Interviewer: The target is a TIR domain-containing protein from a Chloroflexota bacterium.

Target sequence: MTRTVFLSFAAEDQWLASALRSEAEHRGGGLEFRDSAVWEPFGRARRAHVERLLRACSATICLVGKTTWRSDAVNWEIRKSRQLGKRVIAVRLSPEVSRFPEALIKPGVTVLPRDIEEVARALDVAA

Starting binder: SKRTLVEVLADGKVKSFQEMNPEFARYAKEGKVDEALKVITSHSEIYKDYLKDFGITEEDFEKALKEYIKIRIEKIKRAQ

The predicted pose of the binder on its target:
């Protein structure tokens, strides 16, 4: 079963998102990631595009890096994901990350290490 | 085959710059490895904080970056 998942991350962390995507590809299926052009200004057109992507995804992963907590785009994407009824989980991009976007902080939120097998397990994707 | 963490991260960095950075993409298309590498290493400092967290030296990471830039250039040549 293939699961299509939206990745929300700060622009400076795109290389880490690319690395995680590569790990998912090498793992051999079941996870397909979507993201937006994070280098573009976060205006009305980009928000409309992100909303269309979110509607097509079954879940959202927030990749929490060193500056993610202060990203207006990430916070908006998390809030929109929750409005659309999508499950939101967090992945810590390094073990030293301690500060989370305000929109992500809710009782019971799942927070995972940067590990593709942990991600697959949490999203109920067979190995 | 299993790749090391430094390889996965360097591959991710090269892919990110190929997609988002026109100067990098131009040097890669022209086969200019050292110039492409310099675009990455001069762009920002924040990745170095991550390298410290991962226990990866800047020297080892730059070596891996160079290897993955060469791989990208070869893919471009084959697509032409």
């Amino acid at each position: 079963m293939t699961r299509t998942v939206f990745l929300s991350f700060a622009a400076e962390d795109q290389w880490l998102a690319s690395a995680l995507r590569s790990e998912a590809e090498h793992r051999g299926g079941g996870l397909e990631f979507r993201d937006s052009a994070v280098w573009e200004p976060f205006g009305r057109a980009r928000r409309a595009h992100v909303e269309r992507l979110l509607r097509a995804c079954s879940a959202t992963i927030c990749l929490v890096g060193k500056t993610t907590w202060r990203s207006d785009a990430v916070n908006w994407e998390i809030r929109k994901s929750r409005q659309l009824g999508k499950r939101v989980i967090a992945v810590r991009l390094s073990p030293e990350v301690s500060r989370f976007p305000e929109a992500l902080i809710k009782p019971g939120v799942t927070v995972l290490p940067r590990d593709i097998e942990e991600v697959a397990r949490a999203l109920d994707v067979a190995a | 085959s299993k790749r090391t963490l430094v390889e996965v991260l360097a591959d991710g960095k090269v892919k990110s710059f190929q997609e988002m950075n026109p100067e990098f993409a131009r040097y890669a298309k022209e086969g200019k490895v050292d110039e492409a590498l310099k675009v990455i290493t001069s762009h920002s400092e924040i990745y170095k904080d991550y390298l410290k967290d991962f226990g990866i030296t800047e020297e080892d990471f730059e070596k891996a970056l160079k290897e993955y830039i060469k791989i990208r250039i070869e893919k471009i040549k084959r697509a032409q």

Designer: All structures and outcomes here are computed predictions, plausible but untested by experiment.

Interviewer: The starting binder is our reference. Its Lys13, in helix 1, rests against target Trp15. What is the impact of K13F on binding strength?

Designer: Predicted strength falls sharply. The mutant has no reliable placement on the target, so contacts cannot explain why.

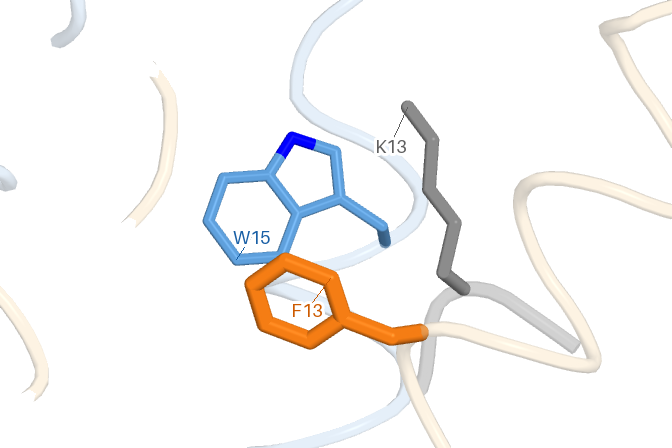
K13F beside target Trp15, with the old side chain gray, the new one orange and the target blue. Only one of the repeated predictions is pictured each time, with dashes for its possible hydrogen bonds; only those that persist from model to model count as bonds in the text.

Interviewer: Binder Val6, also in helix 1, has no consistent target contact. Which way does V6E shift affinity?

Designer: Far downward, by prediction, with no dependable binding position. A charge replacing this hydrophobic side chain may disturb the binder's own packing.

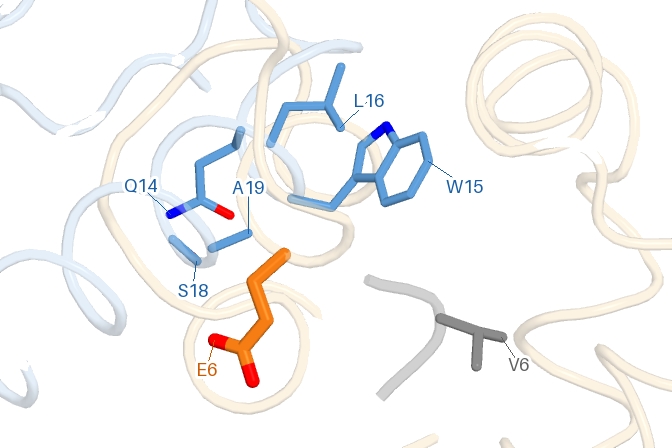
V6E overlaid on the reference pose, with target Gln14, Trp15, Leu16, Ser18 and Ala19.

Interviewer: Met20, in binder helix 1, touches target Gln14 and Trp39. Is M20N better, worse or the same?

Designer: About the same, as modelled. Asn20 still touches Trp39 and hydrogen-bonds to Gln14, while binder Glu19 loses its bond to Gln14. One polar contact may simply replace another.

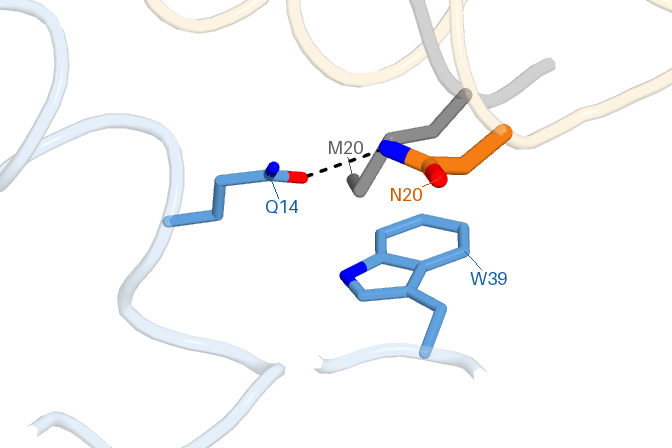
M20N with target Gln14 and Trp39.

Interviewer: How does pairing K13F with M20L change binding, at those same contacts with target Trp15, Gln14 and Trp39?

Designer: It greatly erodes predicted binding. Both new residues keep the old partners, but binder Ser16 and Glu19 lose their hydrogen bonds to Gln14, and binder Phe61 leaves Trp15. K13F alone is already costly, so leucine need not be responsible.

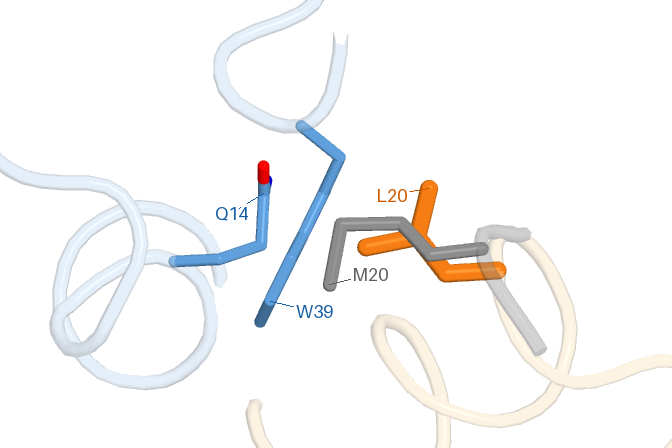
M20L with target Gln14 and Trp39.

Interviewer: Val8, in binder helix 1, lies against target Ala19 and Glu23. What do V8R and K13M, the latter beside Trp15, do to binding strength?

Designer: Computed strength drops steeply. Arg8 forms a salt bridge with Glu23 but leaves Ala19, while Met13 stays on Trp15 and binder Ile46 joins it. An exposed salt bridge may not repay lost nonpolar contact, though neither mutation is isolated.

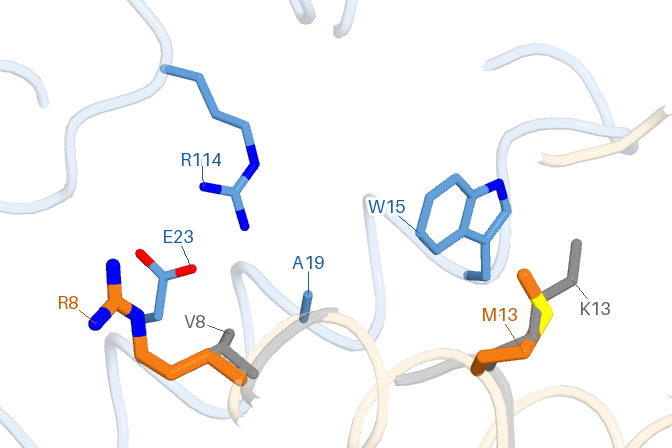
V8R and K13M with target Trp15, Ala19, Glu23 and Arg114.

Interviewer: Binder Leu9, in helix 1, touches target Trp15, as Lys13 does. Where does affinity go with L9E and K13Q?

Designer: It likely falls a long way, and the binding position becomes uncertain. Glutamate is probably a poor substitute for leucine against an aromatic ring, but either change could contribute.

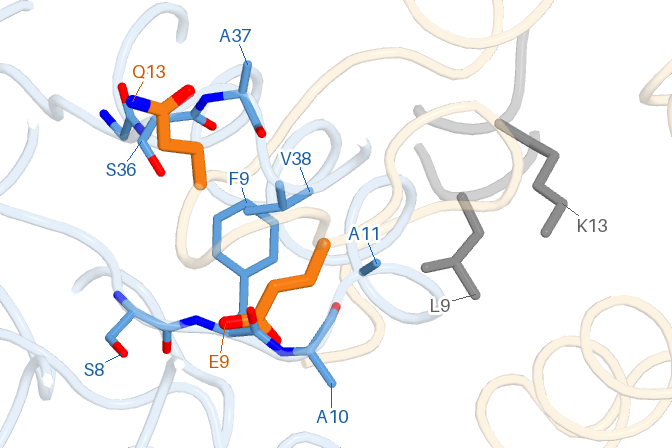
L9E and K13Q overlaid on the reference pose, with target Ser8 to Ala11 and Asp35 to Val38.

Interviewer: Tyr50, in binder helix 4, hydrogen-bonds to target Asp13 and the Lys66 backbone, and touches Trp15, Leu16, Lys66 and Ser94. How does Y50L compare with the reference when joined by K13E, beside Trp15?

Designer: Far worse in the prediction, with no trustworthy arrangement. Leucine lacks tyrosine's hydrogen-bonding hydroxyl, but the charge reversal at binder position 13 could also matter.

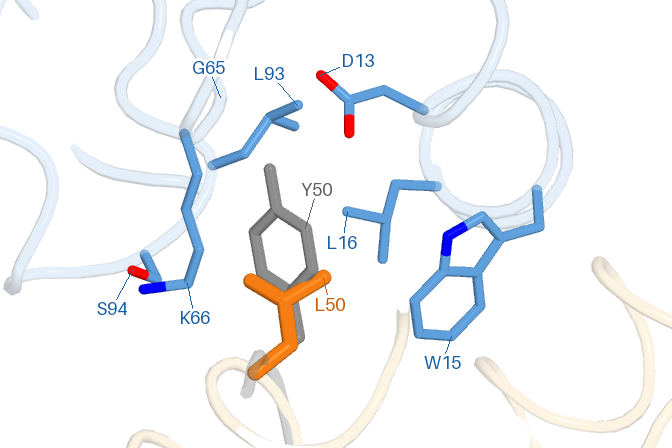
Y50L overlaid on the reference pose, with target residues including Asp13, Trp15, Leu16, Lys66 and Ser94.

Interviewer: Asp53, in binder helix 4, forms a salt bridge with target Lys66, hydrogen-bonds to Ser94 and touches Glu96. How does D53Q affect binding?

Designer: It severely weakens predicted binding, leaving the placement unresolved. Glutamine is longer and neutral, so it cannot make the salt bridge, which probably helps anchor this helix.

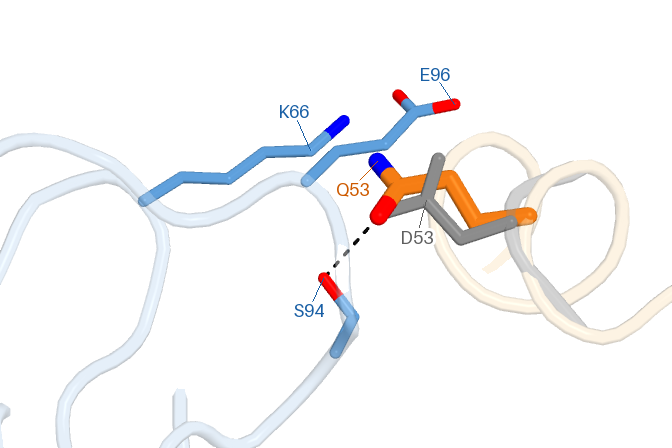
D53Q with target Lys66, Ser94 and Glu96.

Interviewer: In binder helix 1, Leu9 contacts target Trp15 and Asp11 just grazes Ser22. What is the impact of L9Q with D11S?

Designer: Expected strength decreases greatly, and no clear pose emerges. Both polar replacements of Leu9 accompany large losses, suggesting Trp15 favors a hydrophobic neighbor there, although neither comes alone.

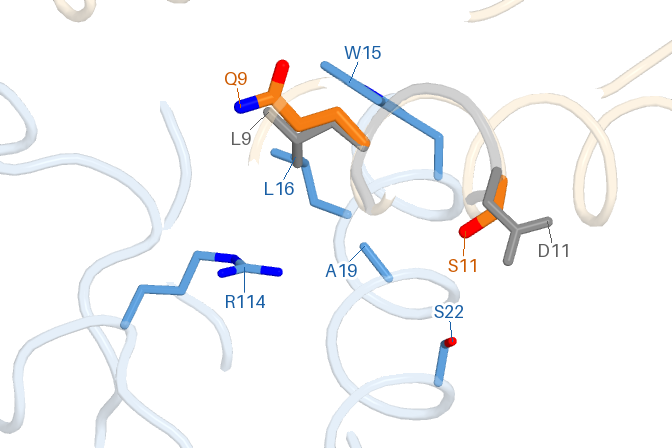
L9Q and D11S overlaid on the reference pose, with target Trp15, Leu16, Ala19, Ser22 and Arg114.

Interviewer: Ile71, in binder helix 5, makes no lasting contact with the target. Which direction does I71K move affinity?

Designer: Upward, by prediction, so this mutant becomes the reference. Lys71 also stays off the target. Binder Asp11 gains a hydrogen bond to Ser22, while binder Glu19 loses its bond to Gln14 and binder Phe54 leaves Leu16. These shifts do not clearly explain the gain, which is presumably indirect.

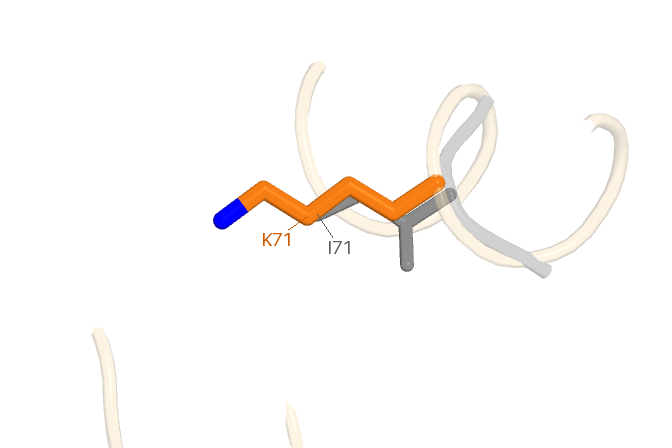
I71K, with no target residue close enough to draw.

Interviewer: Binder Lys13 still touches target Trp15, and Tyr50 sits among Asp13, Trp15, Leu16, Lys66 and Ser94. Is K13L with Y50V better, worse or the same?

Designer: Much worse, as computed, without a credible docking position. Valine cannot reproduce tyrosine's reach or hydrogen bonds, but its effect is inseparable from that of K13L.

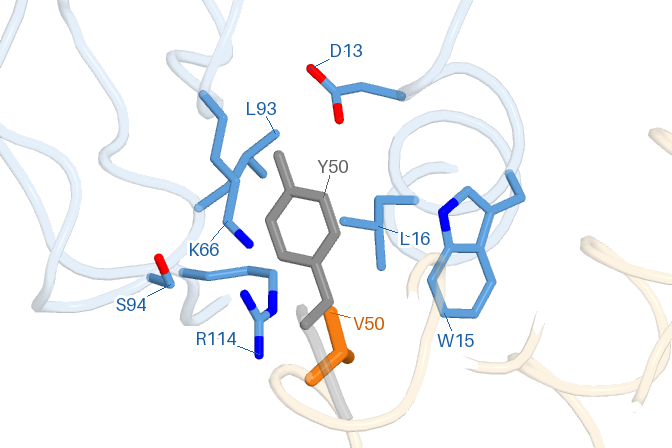
Y50V with target residues including Asp13, Trp15, Leu16, Lys66 and Ser94.

Interviewer: Phe17, in binder helix 1, has no regular target partner, and Ile46, in helix 4, brushes target Glu12. How do F17M and I46Y change binding?

Designer: They boost predicted binding, and both join I71K in the reference. Tyr46 lies against Glu12 and Thr67 and hydrogen-bonds to target Asp13. Met17 stays off the target, and binder Glu19 regains its bond to Gln14. Tyrosine's reach and hydroxyl plausibly suit these polar loops, though F17M may contribute too.

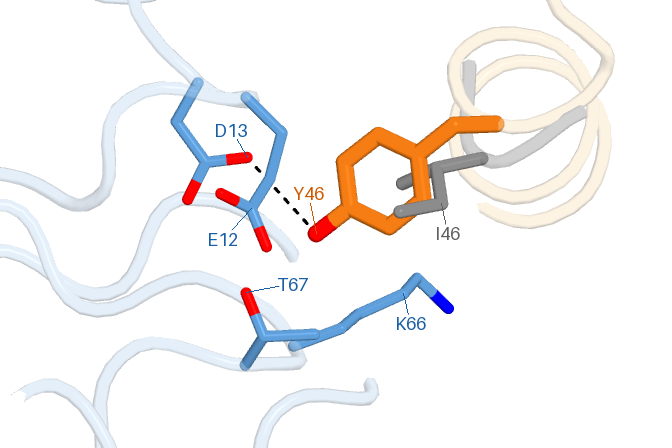
I46Y with target Glu12, Asp13, Lys66 and Thr67.

Interviewer: Binder Val8 meets target Ala19 and Glu23, and Ser16, in the same helix, meets Trp15. What do V8Y and S16E do to binding strength?

Designer: Predicted strength is essentially unaffected, so the reference stays. Tyr8 trades Ala19 for Ser22 and His26, hydrogen-bonding to the histidine and keeping Glu23. Glu16 touches Gln14, Trp15 and Trp39 and bonds to the Trp15 backbone. However, binder Arg3 and Asp11 lose their bonds to Ser22, so gains and losses may cancel.

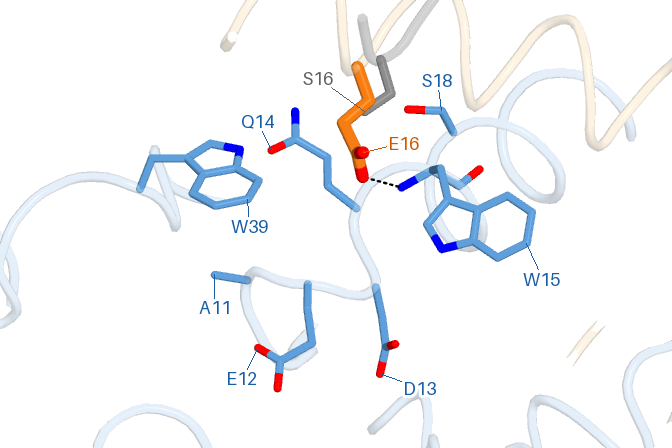
S16E with target residues including Gln14, Trp15, Ser18 and Trp39.

Interviewer: Lys15, in binder helix 1, skims target Ser22 and Glu25. Tyr50 retains its network, which now includes target Leu93. Which way do K15R and Y50D shift affinity?

Designer: Neither way appreciably, by prediction, and neither is kept. Arg15 touches Ser22 and forms a salt bridge with Glu25. Asp50 retains only Trp15, and binder Tyr46 and Asp49 lose contacts, while binder Phe54 and Phe61 reach Leu16 and Trp15. The additions may compensate, so Tyr50 is apparently not indispensable.

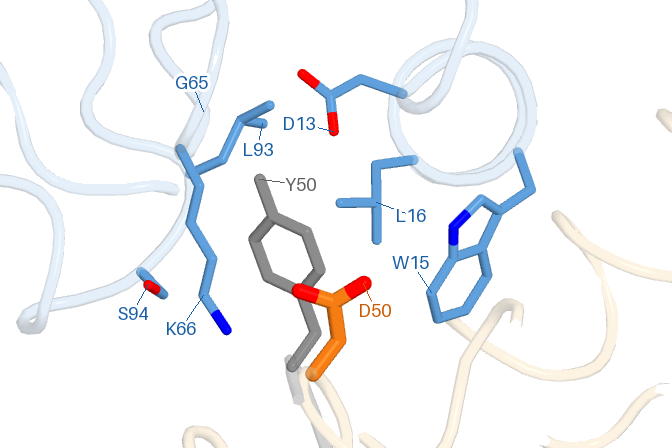
Y50D with target residues including Asp13, Trp15, Leu16, Lys66 and Ser94.

Interviewer: Glu19, in binder helix 1, hydrogen-bonds to target Gln14 and touches Trp39, while Lys13 contacts Trp15. How does K13F with E19Q compare?

Designer: About the same in the model, leaving the reference unchanged. Phe13 keeps Trp15, Gln19 only grazes Gln14, and binder Tyr46 swaps its bond to Asp13 for a backbone hydrogen bond with Trp15. The earlier cost of K13F thus seems to depend on context, but whether E19Q or the retained mutations offset it is unclear.

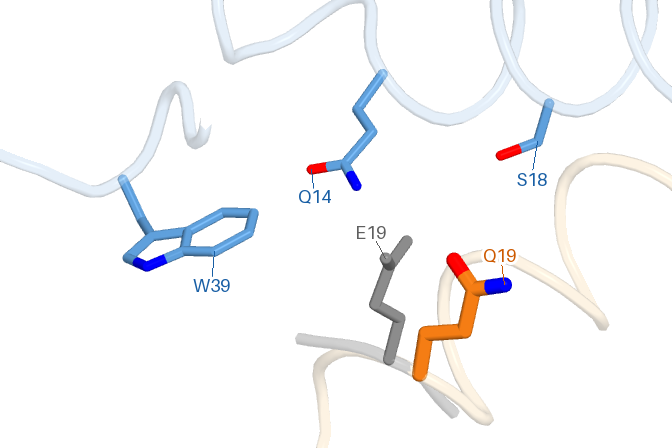
E19Q with target Gln14, Ser18 and Trp39.

Interviewer: How do E19S and Y50K change binding, given Glu19's contacts with target Gln14 and Trp39, and Tyr50's bonds to Asp13 and Lys66?

Designer: They strongly erode predicted binding. Ser19 has no stable partner, and Lys50 touches only Trp15 and Leu16. Binder Tyr46 loses Glu12 and Asp13, and binder Asp49 loses Lys66. The Y50D mutant has similar losses, but here no new contacts compensate, and a positive charge near target Lys66 may add repulsion.

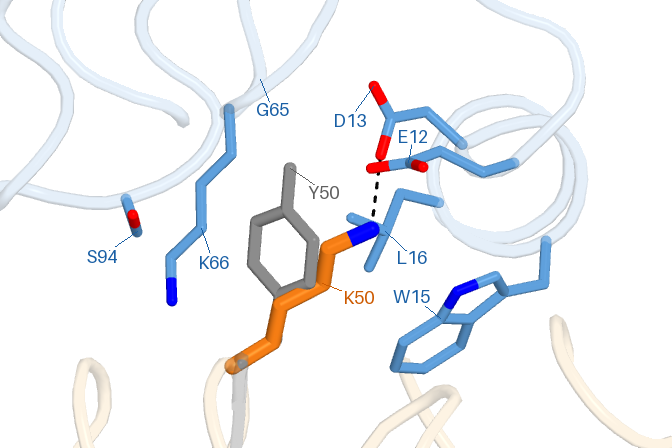
Y50K with target residues including Glu12, Asp13, Trp15, Leu16 and Lys66.

Interviewer: Which design is best overall?

Designer: The one carrying F17M, I46Y and I71K. It is predicted to bind far better than the start, with a confidently modelled interface.

Final binder: SKRTLVEVLADGKVKSMQEMNPEFARYAKEGKVDEALKVITSHSEYYKDYLKDFGITEEDFEKALKEYIKKRIEKIKRAQ

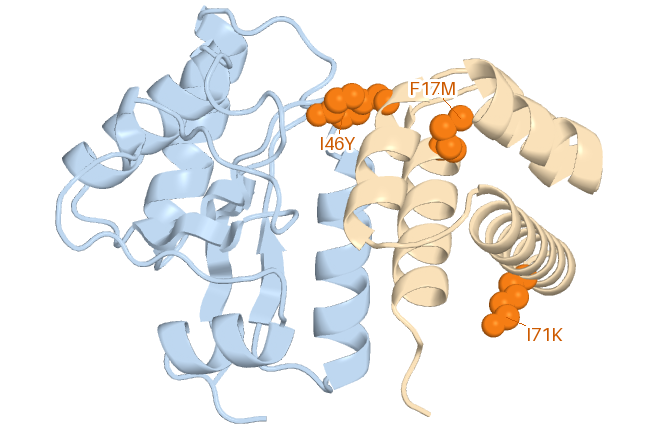
The final complex, with the target pale blue, the binder pale orange and the side chains that differ from the start as orange spheres.

Interviewer: What does this target want from a binder?

Designer: The predictions favor surrounding target Trp15 with binder helices 1 and 4, using Leu9, Lys13, Ser16, Tyr47 and Tyr50. They favor a hydrophobic residue at 9, a short acid at 53 for target Lys66 and Ser94, and tyrosines at 46 and 50 that hydrogen-bond to target Asp13. Lysine is the safest choice at 13. Position 20 accepts methionine or asparagine beside target Gln14 and Trp39, and away from the interface, lysine is preferred to isoleucine at 71.

They argue against glutamate at 6, removing the charge at 53 and, less conclusively, polar residues at 9. Replacing Tyr50 accompanies large predicted losses except in the Y50D and K15R pair. Extra hydrogen bonds or salt bridges bring no assured gain, especially when existing contacts are lost along the way.